The target is an Imm1 family immunity protein from Actinokineospora.

Target sequence: MTNPPQSVYSLDSLDGDPAPVLEALRNRAADQARVDSRSGTVWWLDDVSPDHDRCLIVGVRGEVGVLVWDDEDTGSCIPEHGLNTTDVDYFTVTGDHYPQQPGREVPVDQVIEAAREFVATRRRPSNIRWISDTRPRG

Starting nanobody binder, numbered sequentially rather than by an antibody scheme: EVQLVESGGGLVQAGESLRLSCAASGSLSGIVGMGWYRQPPGKQREGVAAITSDDHASYAESVKGRFAISKANAKNTVYLQMNSLRPEDTAVYYCKVMIVFRRYWGQGTQVTVSS

Backbone model:
Amino acid sequence: MTNPPQSVYSLDSLDGDPAPVLEALRNRAADQARVDSRSGTVWWLDDVSPDHDRCLIVGVRGEVGVLVWDDEDTGSCIPEHGLNTTDVDYFTVTGDHYPQQPGREVPVDQVIEAAREFVATRRRPSNIRWISDTRPRG
Amino acid sequence: EVQLVESGGGLVQAGESLRLSCAASGSLSGIVGMGWYRQPPGKQREGVAAITSDDHASYAESVKGRFAISKANAKNTVYLQMNSLRPEDTAVYYCKVMIVFRRYWGQGTQVTVSS
Repeated sequence: MTNPPQSVYSLDSLDGDPAPVLEALRNRAADQARVDSRSGTVWWLDDVSPDHDRCLIVGVRGEVGVLVWDDEDTGSCIPEHGLNTTDVDYFTVTGDHYPQQPGREVPVDQVIEAAREFVATRRRPSNIRWISDTRPRG
Repeated sequence: EVQLVESGGGLVQAGESLRLSCAASGSLSGIVGMGWYRQPPGKQREGVAAITSDDHASYAESVKGRFAISKANAKNTVYLQMNSLRPEDTAVYYCKVMIVFRRYWGQGTQVTVSS
């Protein structure tokens, strides 16, 4: 039985193995290298337990992608020097639309490494510098 | 918007059981998890149990083996089965629904366990 495409990965279900997430990210990046990169694909990596509620949002749009860190205790964070200056259209693998506010895009290799680190360690990725984001979510 | 309605609380004797329900309504696409939290008298709110959208359940150490979280996706409802209740379980119990980017809290249901 093959797994259906997923928009949300639970770190508990991954159990420290980033391979399913990395495969999804890399396959989407490879597909987009052949076509127009006007929109991206987004996923959630969730780490939810009674003690914490945090999420790394990851996305891929050609040679860039998104990173957002949400943590119940410390709030929402984005990359210090995110590349996009306007909203950019991102969609889940099932077609749901989640536009990404300015300041969220980084080079795609940084997205892949951040996802690997978070799944393996359950800690906020250290490969980028984070700043607080107090903007309302839409 | 999302609205949450908890039910099933009440006054019980130590050793008895209760089952809490939390029905969610509104714009529910993208649920990543649901959970139960409690606020004992005079204390901060603390986590009790959580269940992810792919059915991974987790519990606070103080309730493991006594409490069970479950969900009914067709009804958008999360349950907390509380067995072998103790006076220290006395608290207002809140449900929480976790949707991408947003968390929603219910208004709470009182559970009182007398000795």

All structures here are computed rather than measured, so read every effect on binding as a prediction.

Q: In the binder's CDR3, Lys96 forms salt bridges with target Asp53 and Glu72, while Arg102 grazes target Gly138. What does K96F+R102Q do?

A: Predicted affinity decreases sharply, and the starting sequence remains the working design. The variant has no reliable placement on the target. Losing the charge that pairs with those carboxylates is a likely cause, though R102Q may contribute.

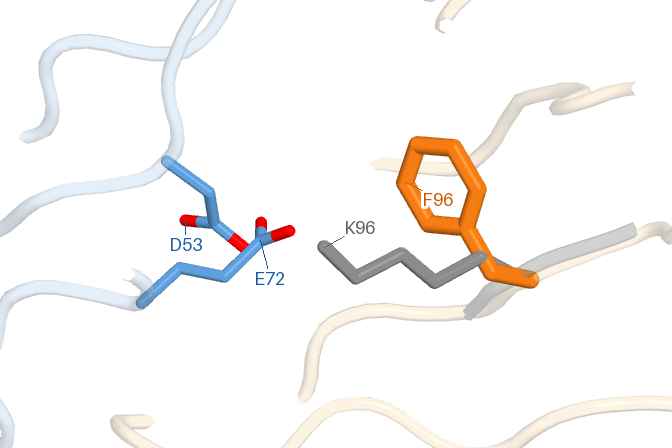
K96F is overlaid on the earlier design's pose, with the old side chain gray, the new one orange, and target Asp53 and Glu72 blue. These views use one predicted model apiece and draw its polar contacts as dashes; the text goes by what most predictions agree on, which may be fewer bonds.

Q: K96R keeps a positive charge at the position facing target Asp53 and Glu72. How does arginine compare with lysine?

A: It comes out behind in the prediction, again with an uncertain binding pose. Charge alone seems insufficient, perhaps because the broad guanidinium group fits less well than lysine's compact amine.

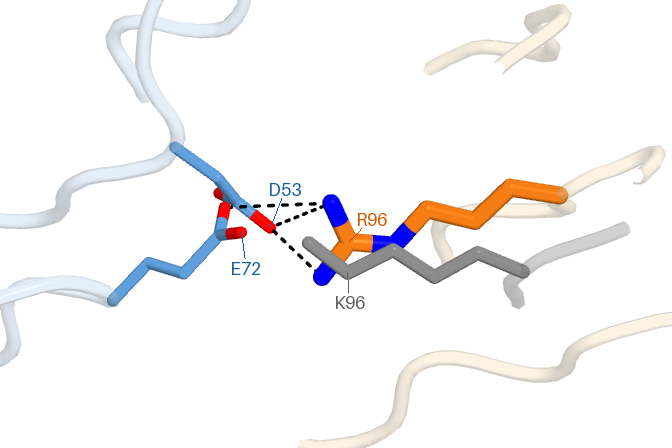
K96R is shown with target Asp53 and Glu72.

Q: In CDR2, Ser53 brushes target Val8 and Asp54 hydrogen-bonds to target Ser13, while CDR3's Arg102 lies by target Gly138. What follows from S53G+D54L+R102E?

A: The combination is computed to be strongly unfavorable, and no dependable pose emerges. Glycine may loosen the loop, or glutamate may be repelled by this acidic target, but the effects cannot be separated.

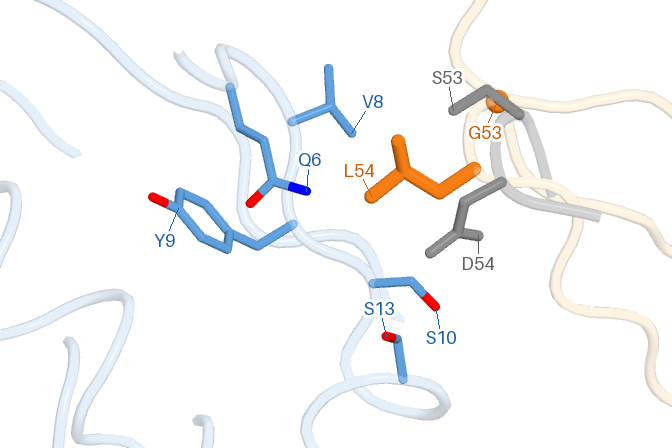
S53G+D54L appears with target Gln6, Val8, Tyr9, Ser10 and Ser13.

Q: Ser29 in CDR1 has no stable contact, and Met98 in CDR3 rests against target Val48 and Asp53. What about S29K+M98K?

A: Predicted affinity increases, and this becomes the working design. Lys29 forms a salt bridge with target Asp96, and Lys98 pairs with target Asp46 and Asp53. Binder Arg103 also gains a salt bridge to target Asp70 and a hydrogen bond to the backbone of target Asp53. Both lysines plausibly complement the acidic surface, though neither is tested alone.

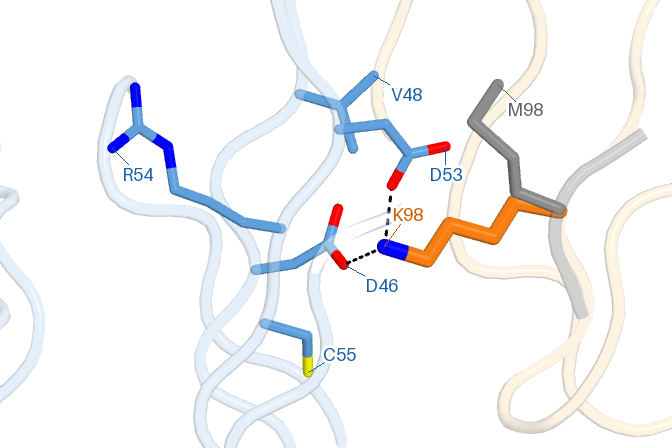
M98K is shown among target Asp46, Val48, Asp53, Arg54 and Cys55.

Q: Gly30 in CDR1 has no steady partner on the target. Does G30S make a difference?

A: Predicted affinity is essentially unchanged, so Gly30 stays. Ser30 hydrogen-bonds to target Tyr98, and binder His56 to target Asp12, but Lys29 loses its salt bridge to target Asp96. The gains and loss may cancel.

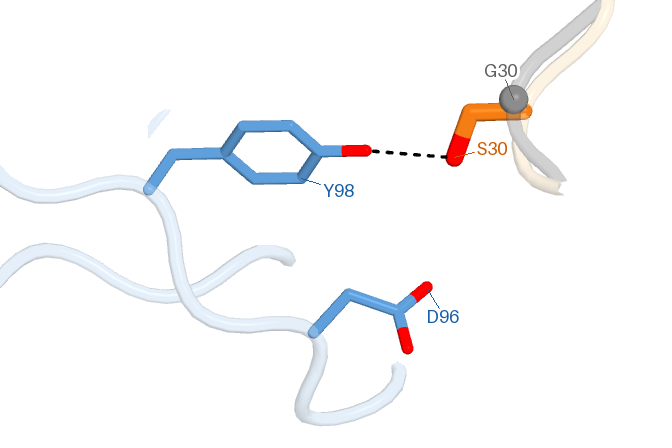
G30S is shown with target Asp96 and Tyr98.

Q: G30S+F101P changes the same glycine along with CDR3's Phe101, which leans on target Arg137. Where does this pair land?

A: It comes out level in the prediction and is not kept. Ser30 only skims target Asp96, Lys29 loses hold of that aspartate, and Pro101 retains the Arg137 contact. Since G30S alone is also neutral, position 101 appears not to need an aromatic ring.

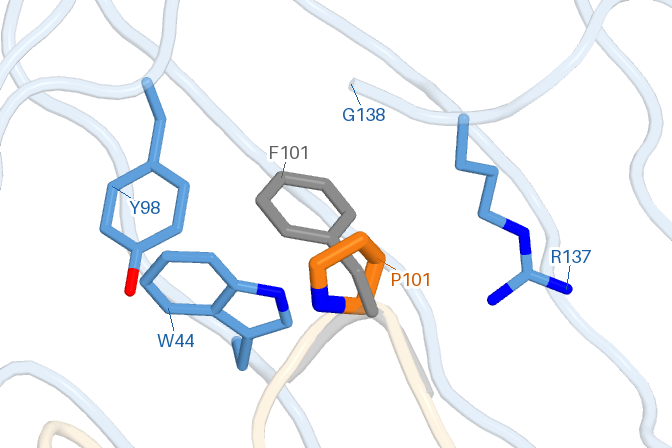
F101P appears with target Trp44, Tyr98, Arg137 and Gly138.

Q: Binder Val100 sits against target Trp44 and Tyr98, and its neighbor Phe101 against target Arg137. What would you expect from V100G+F101L?

A: The pair is expected to reduce affinity and is dropped. Gly100 hardly reaches Trp44, although Leu101 meets target Ile57, Asp70 and Arg137. Binder Val32 trades contact with target Asp46 for Trp44. The likeliest cost is losing valine's hydrophobic cover over the aromatic rings.

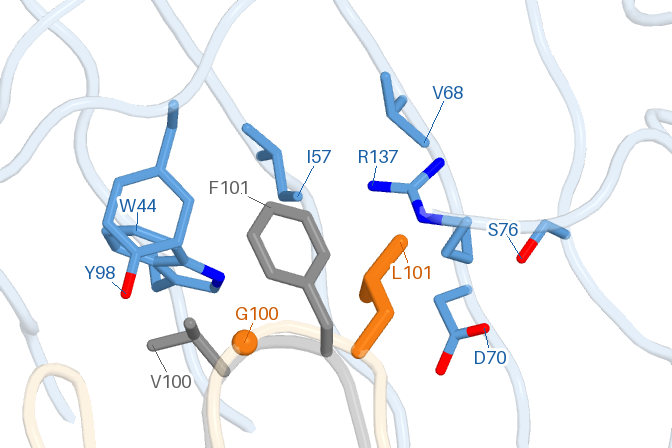
V100G+F101L is shown with target residues including Trp44, Ile57, Asp70, Tyr98 and Arg137.

Q: Binder His56 touches target Asp12, Lys98 bridges target Asp46 and Asp53, and Phe101 contacts target Arg137. How does H56T+K98M+F101G fare?

A: Predicted affinity decreases, and the working design stands. Thr56 meets target Ser10 and hydrogen-bonds to Ser13, and the Gly101 backbone bonds to target Asp70. Met98 lies against target Val48 and Asp53 without salt bridges, while binder Arg103 loses its bond to the Asp53 backbone. This fits a need for charge at position 98, without isolating it.

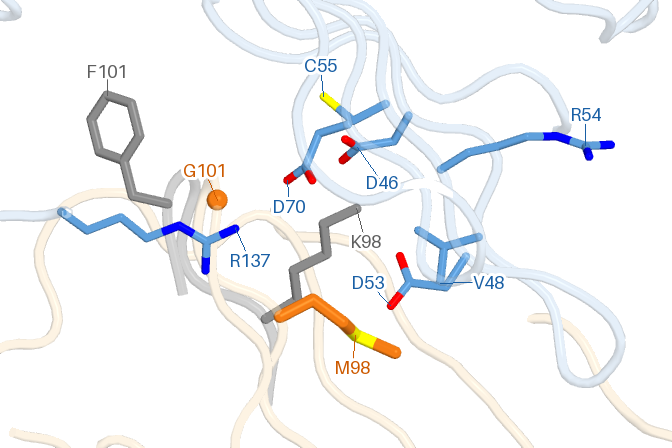
K98M+F101G appears with target residues including Asp46, Val48, Asp53, Asp70 and Arg137.

Q: Thr52 in CDR2 contacts target Ser10. What happens when T52S removes its methyl group?

A: The prediction holds about steady, and Thr52 stays. Serine makes only glancing contact with Ser10, suggesting that the methyl contributes little.

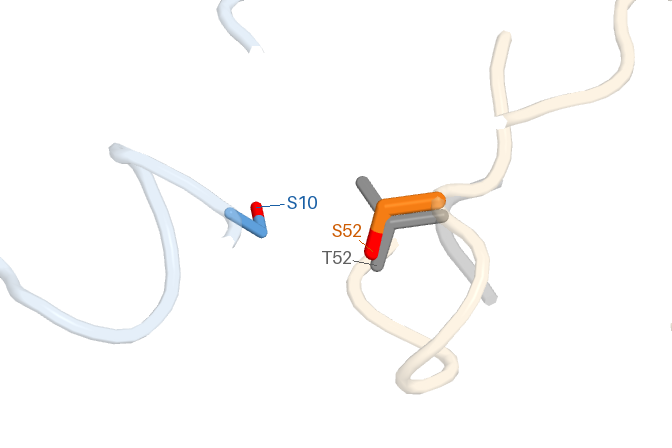
T52S is shown beside target Ser10.

Q: Binder Asp54 hydrogen-bonds to target Ser13. What is the effect of D54W?

A: Predicted affinity increases greatly, giving a new working design. Trp54 spreads across target Pro4, Pro5, Val8 and Ser10. Burying this largely nonpolar patch under an indole ring probably outweighs the lost hydrogen bond and looser contacts at binder Lys29 and Thr52. The earlier leucine here was smaller and came with other substitutions, so it says little about hydrophobicity alone.

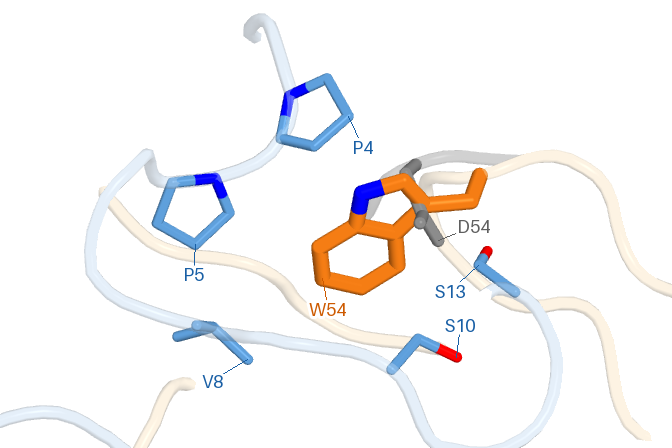
D54W is shown with target Pro4, Pro5, Val8, Ser10 and Ser13.

Q: Along CDR2, His56 rests on target Asp12, Ser58 lightly touches target Ser49 and Pro50, and Tyr59 grazes that proline. What does H56A+S58L+Y59F bring?

A: This variant comes out far behind in the prediction and is discarded. Leu58 reaches target Asp12, Ser49 and Pro50, and Phe59 stays marginal, but Ala56 loses contact and binder Ala50 leaves Ser49. Replacing a polar neighbor of Asp12 with a nonpolar one may leave its carboxylate poorly compensated.

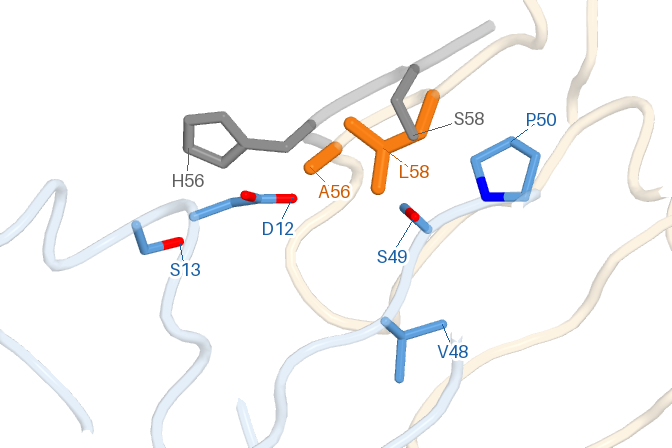
H56A+S58L appears with target Asp12, Ser13, Val48, Ser49 and Pro50.

Q: Met34 in CDR1 contacts target Met1, and binder Lys96 pairs with target Asp53 and Glu72. What about M34I+K96P?

A: It is expected to reduce affinity severely and is set aside. No trustworthy pose is found. Proline removes the charge and a backbone hydrogen-bond donor, possibly distorting the base of CDR3. Ile34 may contribute, but every variant lacking Lys96 has fallen behind.

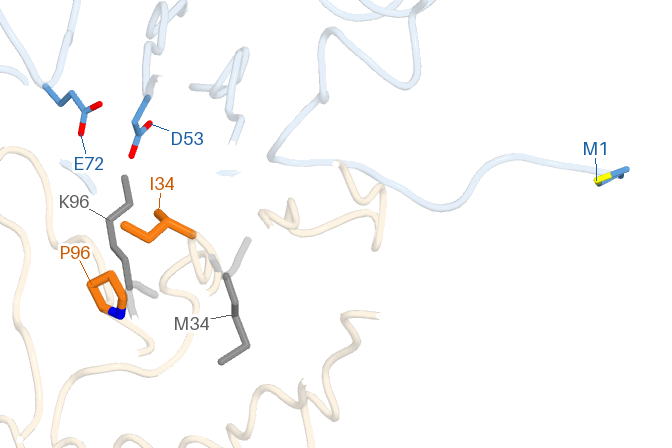
M34I+K96P is shown with target Met1, Asp53 and Glu72.

Q: Binder Gly33 has no stable contact, Ser58 skims target Ser49 and Pro50, and Phe101 now touches target Tyr98 and Arg137, with a backbone hydrogen bond to the latter. How does G33W+S58K+F101P compare?

A: It is computed to be favorable and becomes the working design. Trp33 hydrogen-bonds to target Asp46 and lies against Val48 and Asp53. Lys58 forms a salt bridge with target Asp12 and bonds to the Val48 backbone, despite the like charge of target Arg122 nearby. Pro101 keeps contact with Tyr98. Because F101P looked neutral earlier, added bulk at 33 and charge at 58 are the likelier contributors, in unknown shares.

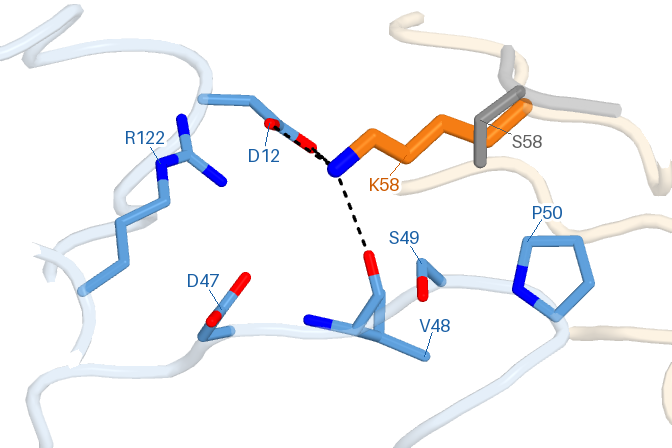
S58K is shown among target Asp12, Asp47, Val48, Ser49, Pro50 and Arg122.

Q: Binder Gly30 just reaches target Pro5, Asp55 has no steady partner, and Pro101 rests on target Tyr98. What follows from G30A+D55R+P101R?

A: Predicted affinity decreases steeply, so none is kept. Arg101 touches target Tyr98 and bonds to the Gly138 backbone, while Ala30 and Arg55 make no lasting contact. Binder Trp33 loses its hydrogen bond to target Asp46, and binder Ser53 and Trp54 leave target Pro4. These indirect losses may explain the drop, but which substitution causes them is unclear.

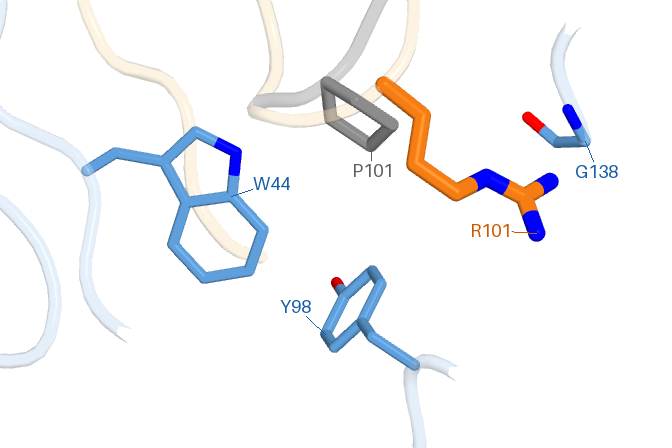
P101R appears with target Trp44, Tyr98 and Gly138.

Q: What if Gly30, at the edge of target Pro5, changes on its own through G30L?

A: The substitution is computed to be unfavorable, and glycine stays. Leu30 reaches target Val8, but binder Ser53 and Trp54 lose target Pro4, and Trp54 also loses Pro5. Leucine seems to disturb a more valuable contact than it adds.

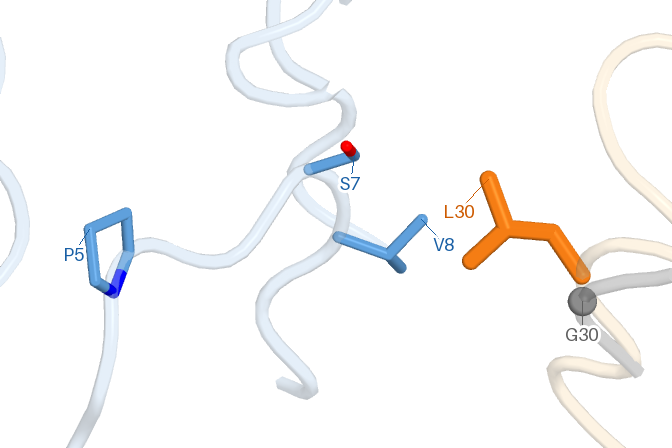
G30L is shown with target Pro5, Ser7 and Val8.

Q: Binder His56 lies against target Asp12 and Ser13. Does H56N shift the balance?

A: Predicted affinity stays about the same, and His56 is retained. Asn56 keeps the Asp12 contact and hydrogen-bonds to Ser13, so either polar side chain appears to serve.

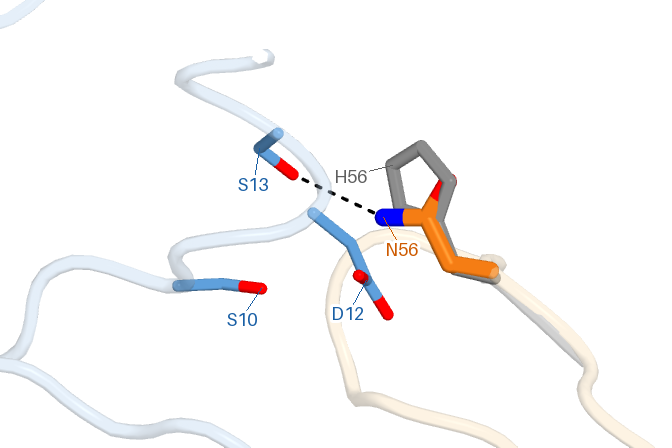
H56N is shown with target Ser10, Asp12 and Ser13.

The best design overall carries S29K+G33W+D54W+S58K+M98K+F101P. It comes out far ahead of the start in the prediction, with a confidently modeled interface.

Final sequence: EVQLVESGGGLVQAGESLRLSCAASGSLKGIVWMGWYRQPPGKQREGVAAITSWDHAKYAESVKGRFAISKANAKNTVYLQMNSLRPEDTAVYYCKVKIVPRRYWGQGTQVTVSS

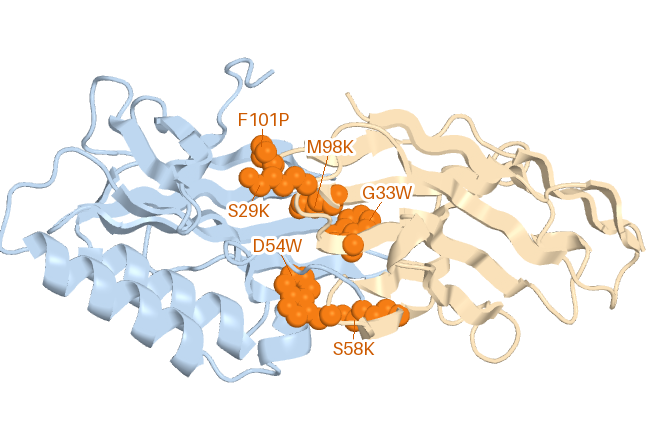
The final complex shows the target in pale blue and the binder in pale orange, with side chains that differ from the start as orange spheres.

So what does this target want from a binder? The predictions favor positive side chains placed against its carboxylates. In CDR3, Lys96, Lys98 and Arg103 surround target Asp53 and also reach Glu72, Asp46 and Asp70, respectively. Binder Lys29 and Lys58 extend the pattern to target Asp96 and Asp12, although both arrive alongside other substitutions.

They also favor a large aromatic at binder position 54, covering target Pro4, Pro5 and Val8, which gives the clearest gain from a single substitution. Less directly, they support tryptophan at 33 beside target Asp46 and Val48, a hydrophobic side chain at 100 against target Trp44, and histidine or asparagine at 56. Position 52 tolerates serine, and 101 tolerates proline.

The predictions argue against replacing binder Lys96, even with arginine, and against bulk at position 30 that unsettles Trp54. Combined variants also warn against glycine at 100, a nonpolar 56 and 58 beside target Asp12, and added arginines with no acidic partner.